# Fitting a minibinder to an antibiotic biosynthesis monooxygenase

A methionine sits amid the helices of this site, with a hydrophobic patch around it and acidic side chains farther out. The target is an antibiotic biosynthesis monooxygenase from Solirubrobacterales, possibly a single domain of it, and the binder is a 64-residue helical miniprotein. All structures and outcomes here are computed predictions, not experimental results.

Target sequence: MSVRTAVTMTLDKDDLDEVVGIFTTFIKDVQEKDYGVLTYHYFVDDGDRPVIHVFEEYESSKAHLDHFANIDMQAVARLMELVTLSEPHYYGEPSVDEQELLKGFGNVHYHRPLISIEEPATR

Starting binder: SEELERLKKEAERLYDEIREKYPEDSPEFQLASKNFHNTYDAAERIKSPAFFKILIYILKQYLA

The predicted pose of the binder on its target:
Amino acid sequence: MSVRTAVTMTLDKDDLDEVVGIFTTFIKDVQEKDYGVLTYHYFVDDGDRPVIHVFEEYESSKAHLDHFANIDMQAVARLMELVTLSEPHYYGEPSVDEQELLKGFGNVHYHRPLISIEEPATR
Amino acid sequence: SEELERLKKEAERLYDEIREKYPEDSPEFQLASKNFHNTYDAAERIKSPAFFKILIYILKQYLA
Repeated sequence: MSVRTAVTMTLDKDDLDEVVGIFTTFIKDVQEKDYGVLTYHYFVDDGDRPVIHVFEEYESSKAHLDHFANIDMQAVARLMELVTLSEPHYYGEPSVDEQELLKGFGNVHYHRPLISIEEPATR
Repeated sequence: SEELERLKKEAERLYDEIREKYPEDSPEFQLASKNFHNTYDAAERIKSPAFFKILIYILKQYLA
């Protein structure tokens, strides 16, 4: 079963170019080698104070953990110096290993599946 | 913090186990050493339990 995460980042507008540069490297690495990532999207609010919305989707709990093993942690460390993260939201059925790892990020809000379409409509 | 020191010591213990398992000139150890130092330095820089937990997950992959 696929899993999804959502988090927001707030930052000083003067740091936005550097942060986008970091996101660019993450996207390149994901596209080249991180095969279990289904979506990896960054969105920014209009306005003078940037808020970035991050939505990620992984094909499985293992794919989610493998992304952490593949990401450039020095780049993540720099990102964390520039942004403030909201409490993350997790959508799906978390594995024990996922829950143990995610405890390191503080309070994570877990949302289990309720109802969904099975497949997109076929033309 | 106490949790941070515990996680740091666990990561170091796992790295020592990897050193015992793989020859120092092996590609496996060279990659593990690079990952250990890169992630460990990042974890120390920001003092995050999450970074040390990620390091522990990475290191356990070499011992599976």

The binder's second helix lies along the target's Met73, Gln74 and Ala77, while its third reaches from Met80 across to Leu65 and Glu100. Binder residues named here are numbered below 60, and target residues above. Each mutant is built on and compared with the baseline, the best design so far.

## Asn35 to Lys and Phe51 to Ile

Would these swaps help or hurt the predicted interaction? They help, and both enter the baseline. On the second helix, Asn35 has no steady partner, whereas the longer lysine hydrogen-bonds to the target's Ala69 backbone. On the third, isoleucine keeps phenylalanine's contacts with Met73 and Ala77 but gives up Val76 and Met80. Either swap could supply the gain.

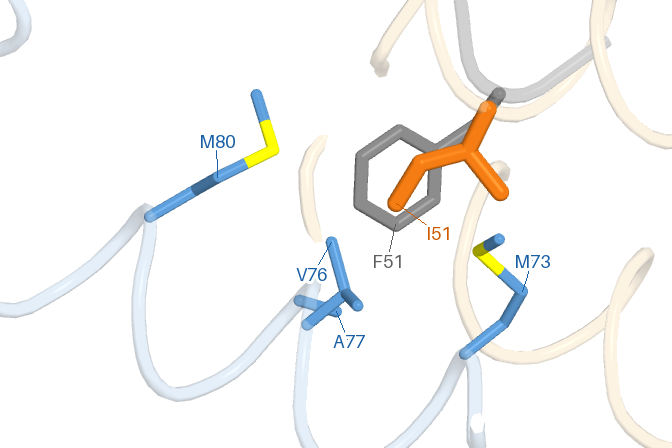
Phe51 to Ile beside Met73, Val76, Ala77 and Met80, with the old side chain gray, the new one orange and target residues blue. These views use one predicted model apiece and draw its polar contacts as dashes; some don't hold up in repeat predictions, and the text doesn't count them.

## Ile46 to Phe

What affinity change is expected from Ile46 to Phe? A large decrease. The ring still meets the target's Ala77 and Met80 but loses Glu81, and the binder's neighboring Arg45 loses its hydrogen bonds to Gln74. The extra bulk probably disturbs the seating of the second helix.

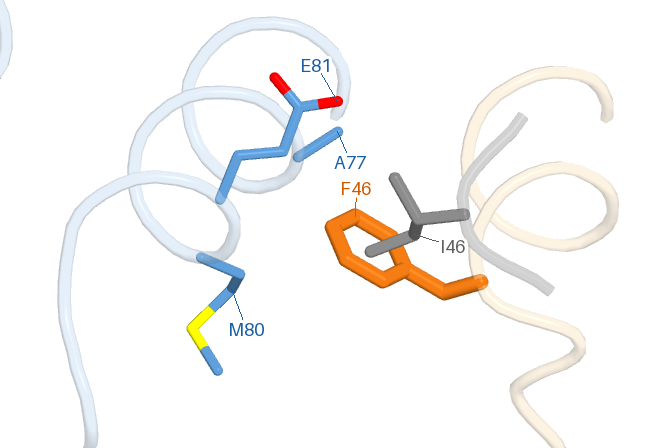
Ile46 to Phe beside the target's Ala77, Met80 and Glu81.

## Ala42 to Gly

Is the Ala42 to Gly mutant predicted to bind more or less avidly? Much less avidly. Alanine nestles against the target's Met73 and Gln74, while glycine only grazes Gln74 and Ala77. Arg45 also loses its bond to the Gln74 backbone. Removing the methyl group likely leaves a gap and loosens the helix.

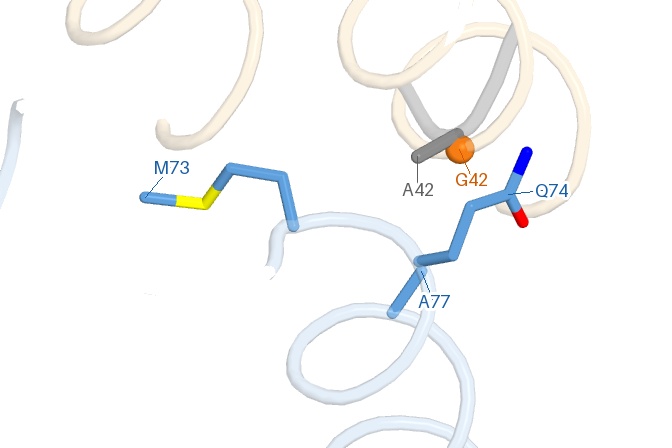
Ala42 to Gly near the target's Met73, Gln74 and Ala77.

## Lys53 to Arg

Would Lys53 to Arg help or hurt in the model? It helps and is carried forward. This third-helix position keeps its salt bridge to the target's Glu100, adds a hydrogen bond to that residue's backbone, and trades Gly104 for Leu101 and Lys103. Arginine's broad guanidinium group seems well suited to engaging side chain and backbone together.

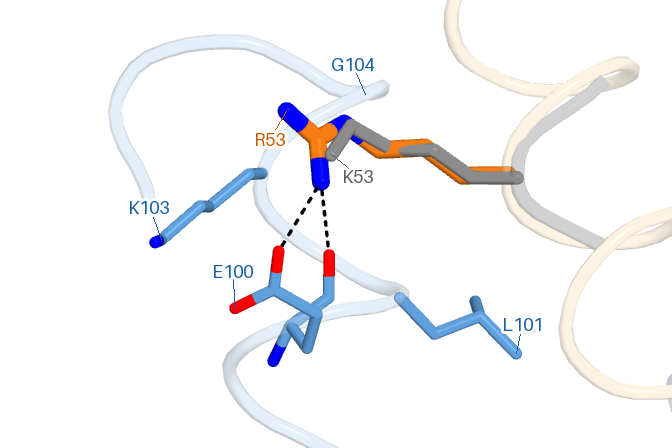
Lys53 to Arg among the target's Glu100, Leu101, Lys103 and Gly104.

## Ile18 to Val and Ile46 to Val

How is affinity expected to change with these two valines? Hardly at all, so the baseline stands. Position 18, on the first helix, has no steady target contact either way. Val46 keeps Ala77 and Glu81 but loses Met80, while the binder's Ile51 picks up Val76. Position 46 apparently tolerates shrinking better than growing.

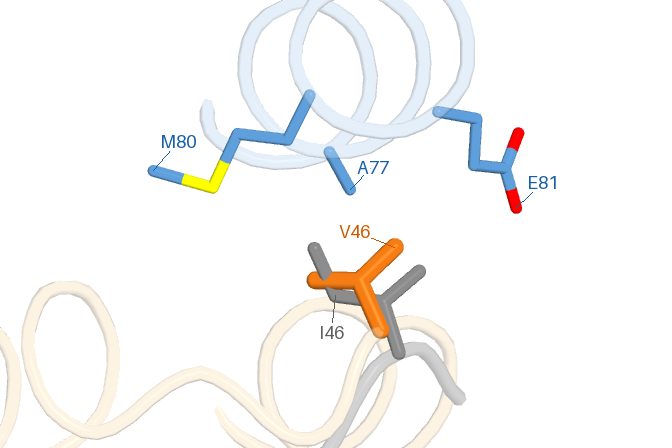
Ile46 to Val beside the target's Ala77, Met80 and Glu81.

## Pro49 to Asp

Should Pro49 to Asp bind more or less avidly? About equally, by prediction, and it is not kept. Both residues merely brush the target's Gly104 from the start of the third helix, so the new charge probably has little to act on.

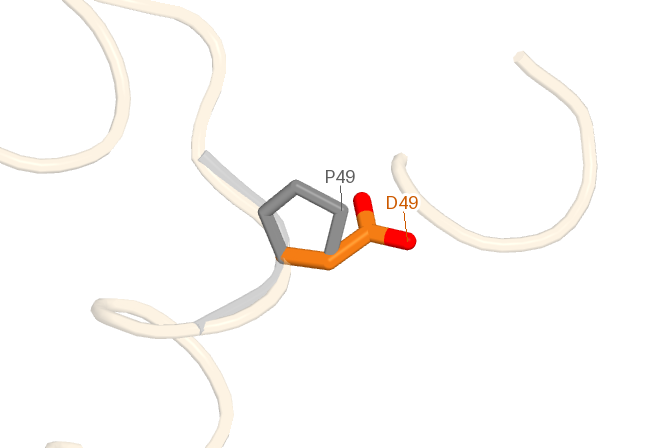
Pro49 to Asp, with no target residue close enough to be drawn.

## Thr39 to Ile and Ile54 to Thr

Is this pair predicted to help or hurt? It helps, and both swaps join the baseline. Position 39 still touches the target's Met73, now with a more hydrophobic side chain that plausibly suits methionine better. Thr54 retains Phe68 and Met73 but loses Leu101, and the binder's Ala42 slips off Met73. The contacts alone neither explain the gain nor assign it to one swap.

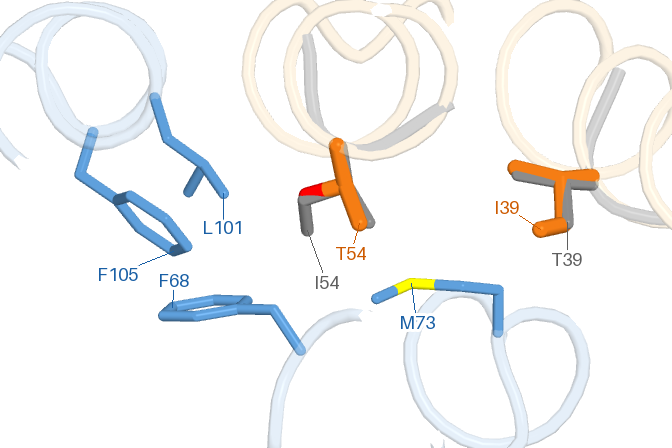
Thr39 to Ile and Ile54 to Thr with the target's Phe68, Met73, Leu101 and Phe105.

## Arg53 to Trp

What is the expected affinity change for Arg53 to Trp? A decrease. Tryptophan lies against the target's Leu65, Asp97, Glu100 and Leu101, but the salt bridge and backbone bond to Glu100 vanish. The binder's Tyr57 leaves Asp97 and Leu101 and bonds to Asp66 instead. A large ring seems a poor substitute for positive charge here.

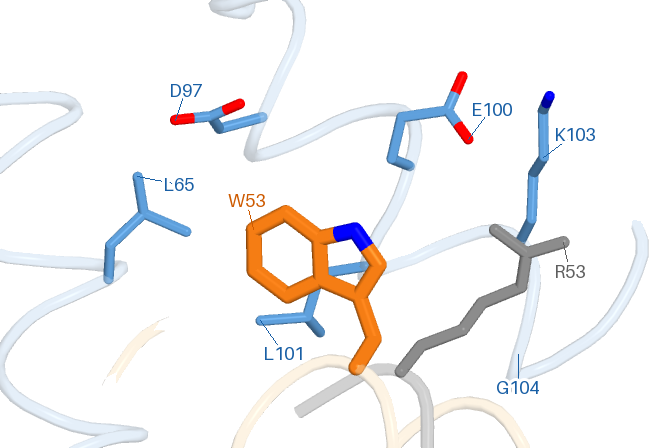
Arg53 to Trp near the target's Leu65, Asp97, Glu100 and Leu101.

## Ser48 to Asp and Ile51 to Val

Does the model have this mutant binding more or less avidly? Less avidly. In the binder's loop, Asp48 presses against the target's Met80, which serine only skims. Val51 holds Met73 but no longer reaches Ala77 or Met80. Either a charge beside methionine or an underfilled hydrophobic patch could be responsible.

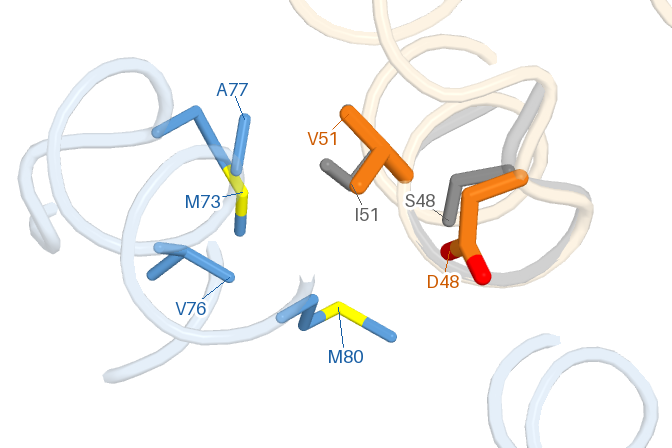
Ser48 to Asp and Ile51 to Val with the target's Met73, Val76, Ala77 and Met80.

## Arg45 to Gly

Would Arg45 to Gly help or hurt predicted binding? Neither, really, and arginine stays. Glycine forfeits the hydrogen bond to the target's Gln74 and the salt bridge to Glu81, and the binder's Asp41 also lets go of Gln74. These polar links may barely repay the cost of shedding water. Their loss, then, probably does not explain the earlier results at positions 42 and 46.

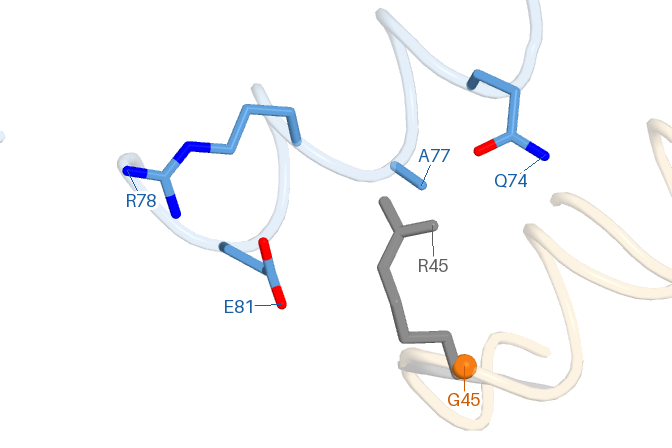
Arg45 to Gly near the target's Gln74, Ala77, Arg78 and Glu81.

## Arg53 to Lys and Thr54 to Ile

What should restoring these two starting residues do to affinity? The prediction is a decrease. Lysine keeps the salt bridge to the target's Glu100 but loses the backbone bond, while Ile54 regains Leu101. This agrees with the earlier preference for arginine and leaves the effect of position 54 unresolved.

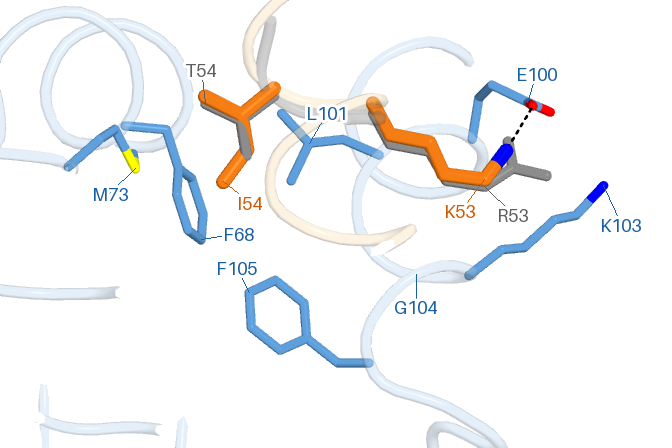
Arg53 to Lys and Thr54 to Ile near the target's Phe68, Met73, Glu100 and Leu101.

## Ile51 to Phe

Is Ile51 to Phe expected to bind more or less avidly? Less avidly. The ring keeps the target's Met73 and Ala77 and exchanges Met80 for Val76. Because this swap comes alone, it shows a modelled preference for isoleucine, perhaps because a compact branched chain fits this patch better than a flat ring.

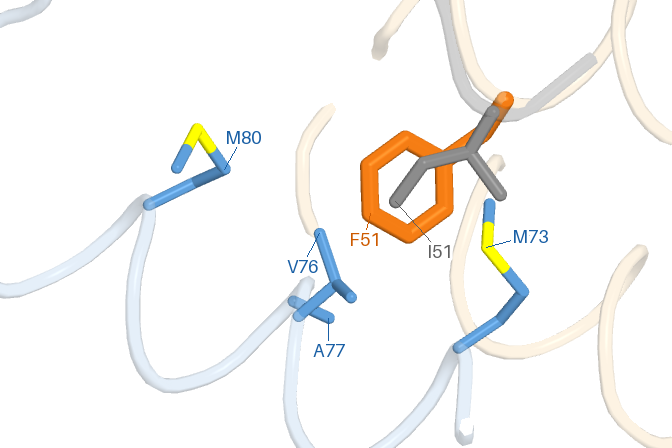
Ile51 to Phe beside the target's Met73, Val76, Ala77 and Met80.

## Arg45 to Lys and Ile51 to Tyr

Would these swaps help or hurt the modelled interaction? They hurt badly. Lys45 keeps the salt bridge to the target's Glu81 but loses Gln74. Tyr51 leaves Met80 for Val76, hydrogen-bonding to its backbone. Since position 45 tolerates even glycine, suspicion falls on the bulky, polar tyrosine, though it is not tested alone.

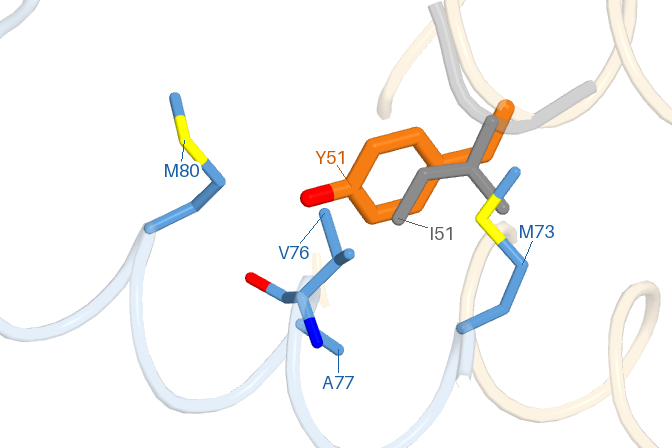
Ile51 to Tyr beside the target's Met73, Val76, Ala77 and Met80.

## Arg45 to Leu and Tyr57 to Lys

What affinity change is expected from this pair? A large decrease, with no reliable binding arrangement to inspect. Leucine cannot reproduce arginine's polar links to the target's Gln74 and Glu81. Lysine removes a third-helix ring that covers Leu65, Asp97 and Leu101, which is plausibly the costlier change.

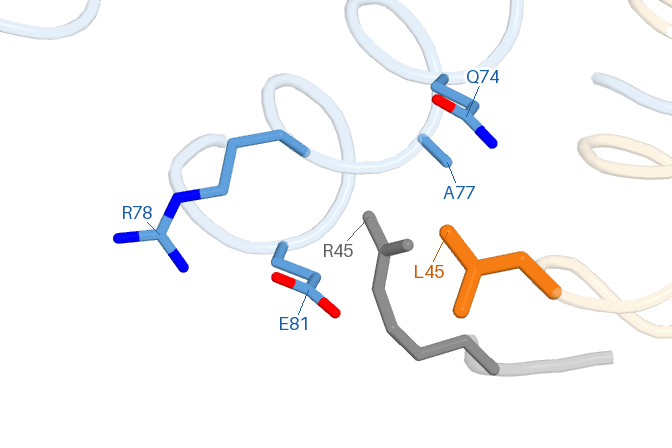
Arg45 to Leu with the target's Gln74, Ala77, Arg78 and Glu81.

## Ser48 to Ala and Ile51 to Arg

Is this mutant predicted to bind more or less avidly? Far less avidly, and the model cannot place it with confidence. Ser48 has only a glancing contact to lose, whereas Ile51 sits among the target's Met73, Ala77 and Met80. Forcing a charge into that hydrophobic patch is the likelier cause.

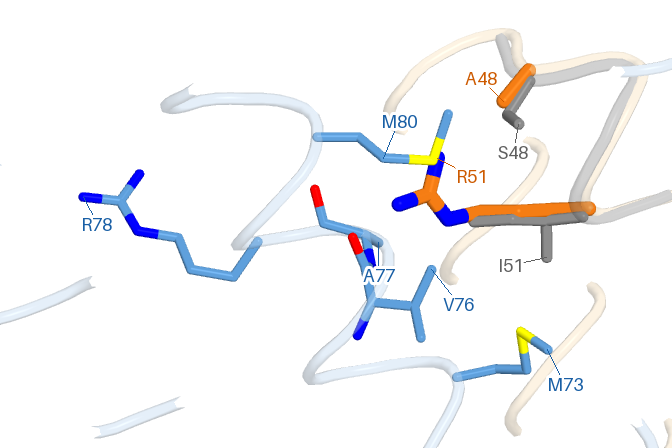
Ser48 to Ala and Ile51 to Arg, laid onto the baseline's pose near the target's Met73, Ala77 and Met80.

## Asn38 to Lys and Ser48 to Met

Would this pair help or hurt, as computed? It hurts greatly. Lys38, on the second helix, keeps the backbone hydrogen bond with the target's Gln74 and adds a salt bridge to Asp72. Met48 reaches Met80 and Phe105. Meanwhile, the binder's Ile51 loses Met80 and Tyr57 loses Leu101. The new contacts may displace better ones, but they do not clearly explain so large a drop.

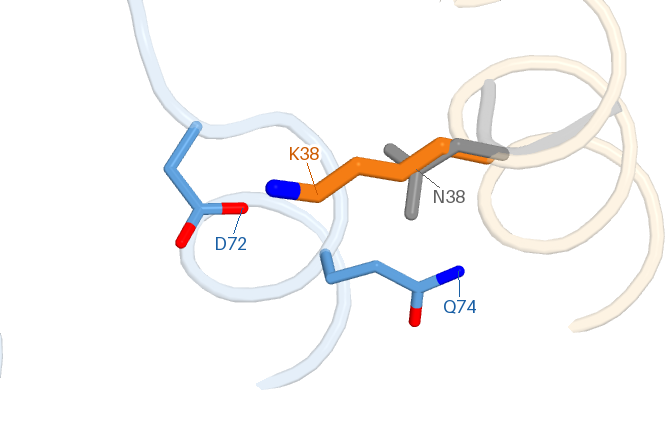
Asn38 to Lys beside the target's Asp72 and Gln74.

## Ile39 to Phe and Tyr57 to Arg

What is the expected affinity change with these swaps? A large decrease. Phe39 keeps the target's Met73 and adds Ala69. Arg57 forms a salt bridge with Asp97 but abandons Leu65 and Leu101. Elsewhere, Ile51 loses Ala77 and Met80, and the binder's Arg45 approaches the like-charged Arg78. Lost hydrophobic cover probably outweighs the new ion pair, though either swap could contribute.

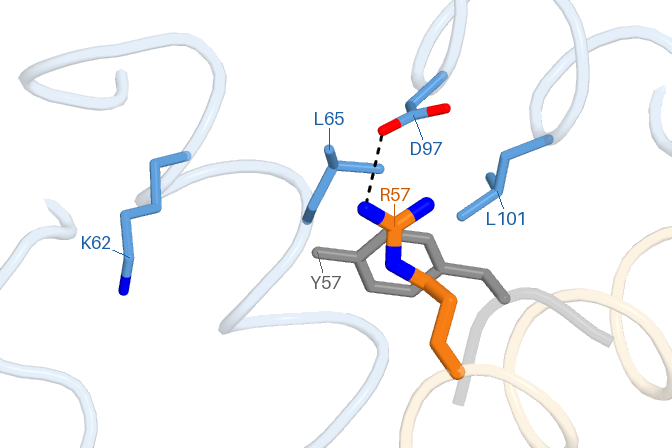
Tyr57 to Arg near the target's Lys62, Leu65, Asp97 and Leu101.

## What this target wants

The best design carries Asn35 to Lys, Thr39 to Ile, Phe51 to Ile, Lys53 to Arg and Ile54 to Thr. It is predicted to bind far better than the start, with a confidently modelled interface.

Final binder: SEELERLKKEAERLYDEIREKYPEDSPEFQLASKKFHNIYDAAERIKSPAIFRTLIYILKQYLA

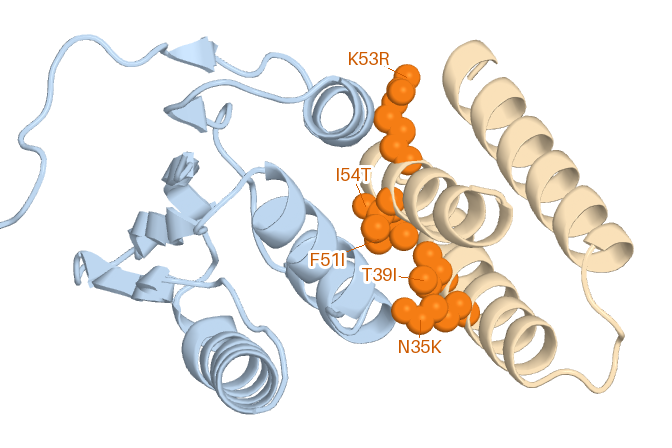
The final complex, with the target pale blue, the binder pale orange and side chains that differ from the start as orange spheres.

The predictions favor modestly sized hydrophobic side chains over the target's Met73, Ala77 and Met80: isoleucine at binder position 51, isoleucine or valine at 46, and alanine at 42, beside Gln74. They also favor arginine at 53, where it engages both the charge and the backbone of Glu100. Lys35, Ile39 and Thr54 belong to improved designs, but their separate contributions are unknown. Tyr57 looks worth keeping over Leu65 and Leu101, although its replacements all come with a second swap. Positions 45 and 49 appear more forgiving.

The predictions argue against aromatic rings at 46, 51 and 53, glycine at 42 and, less certainly, positive charge at 51 or 57. On this surface, an added salt bridge appears to be a poor trade for a close hydrophobic fit.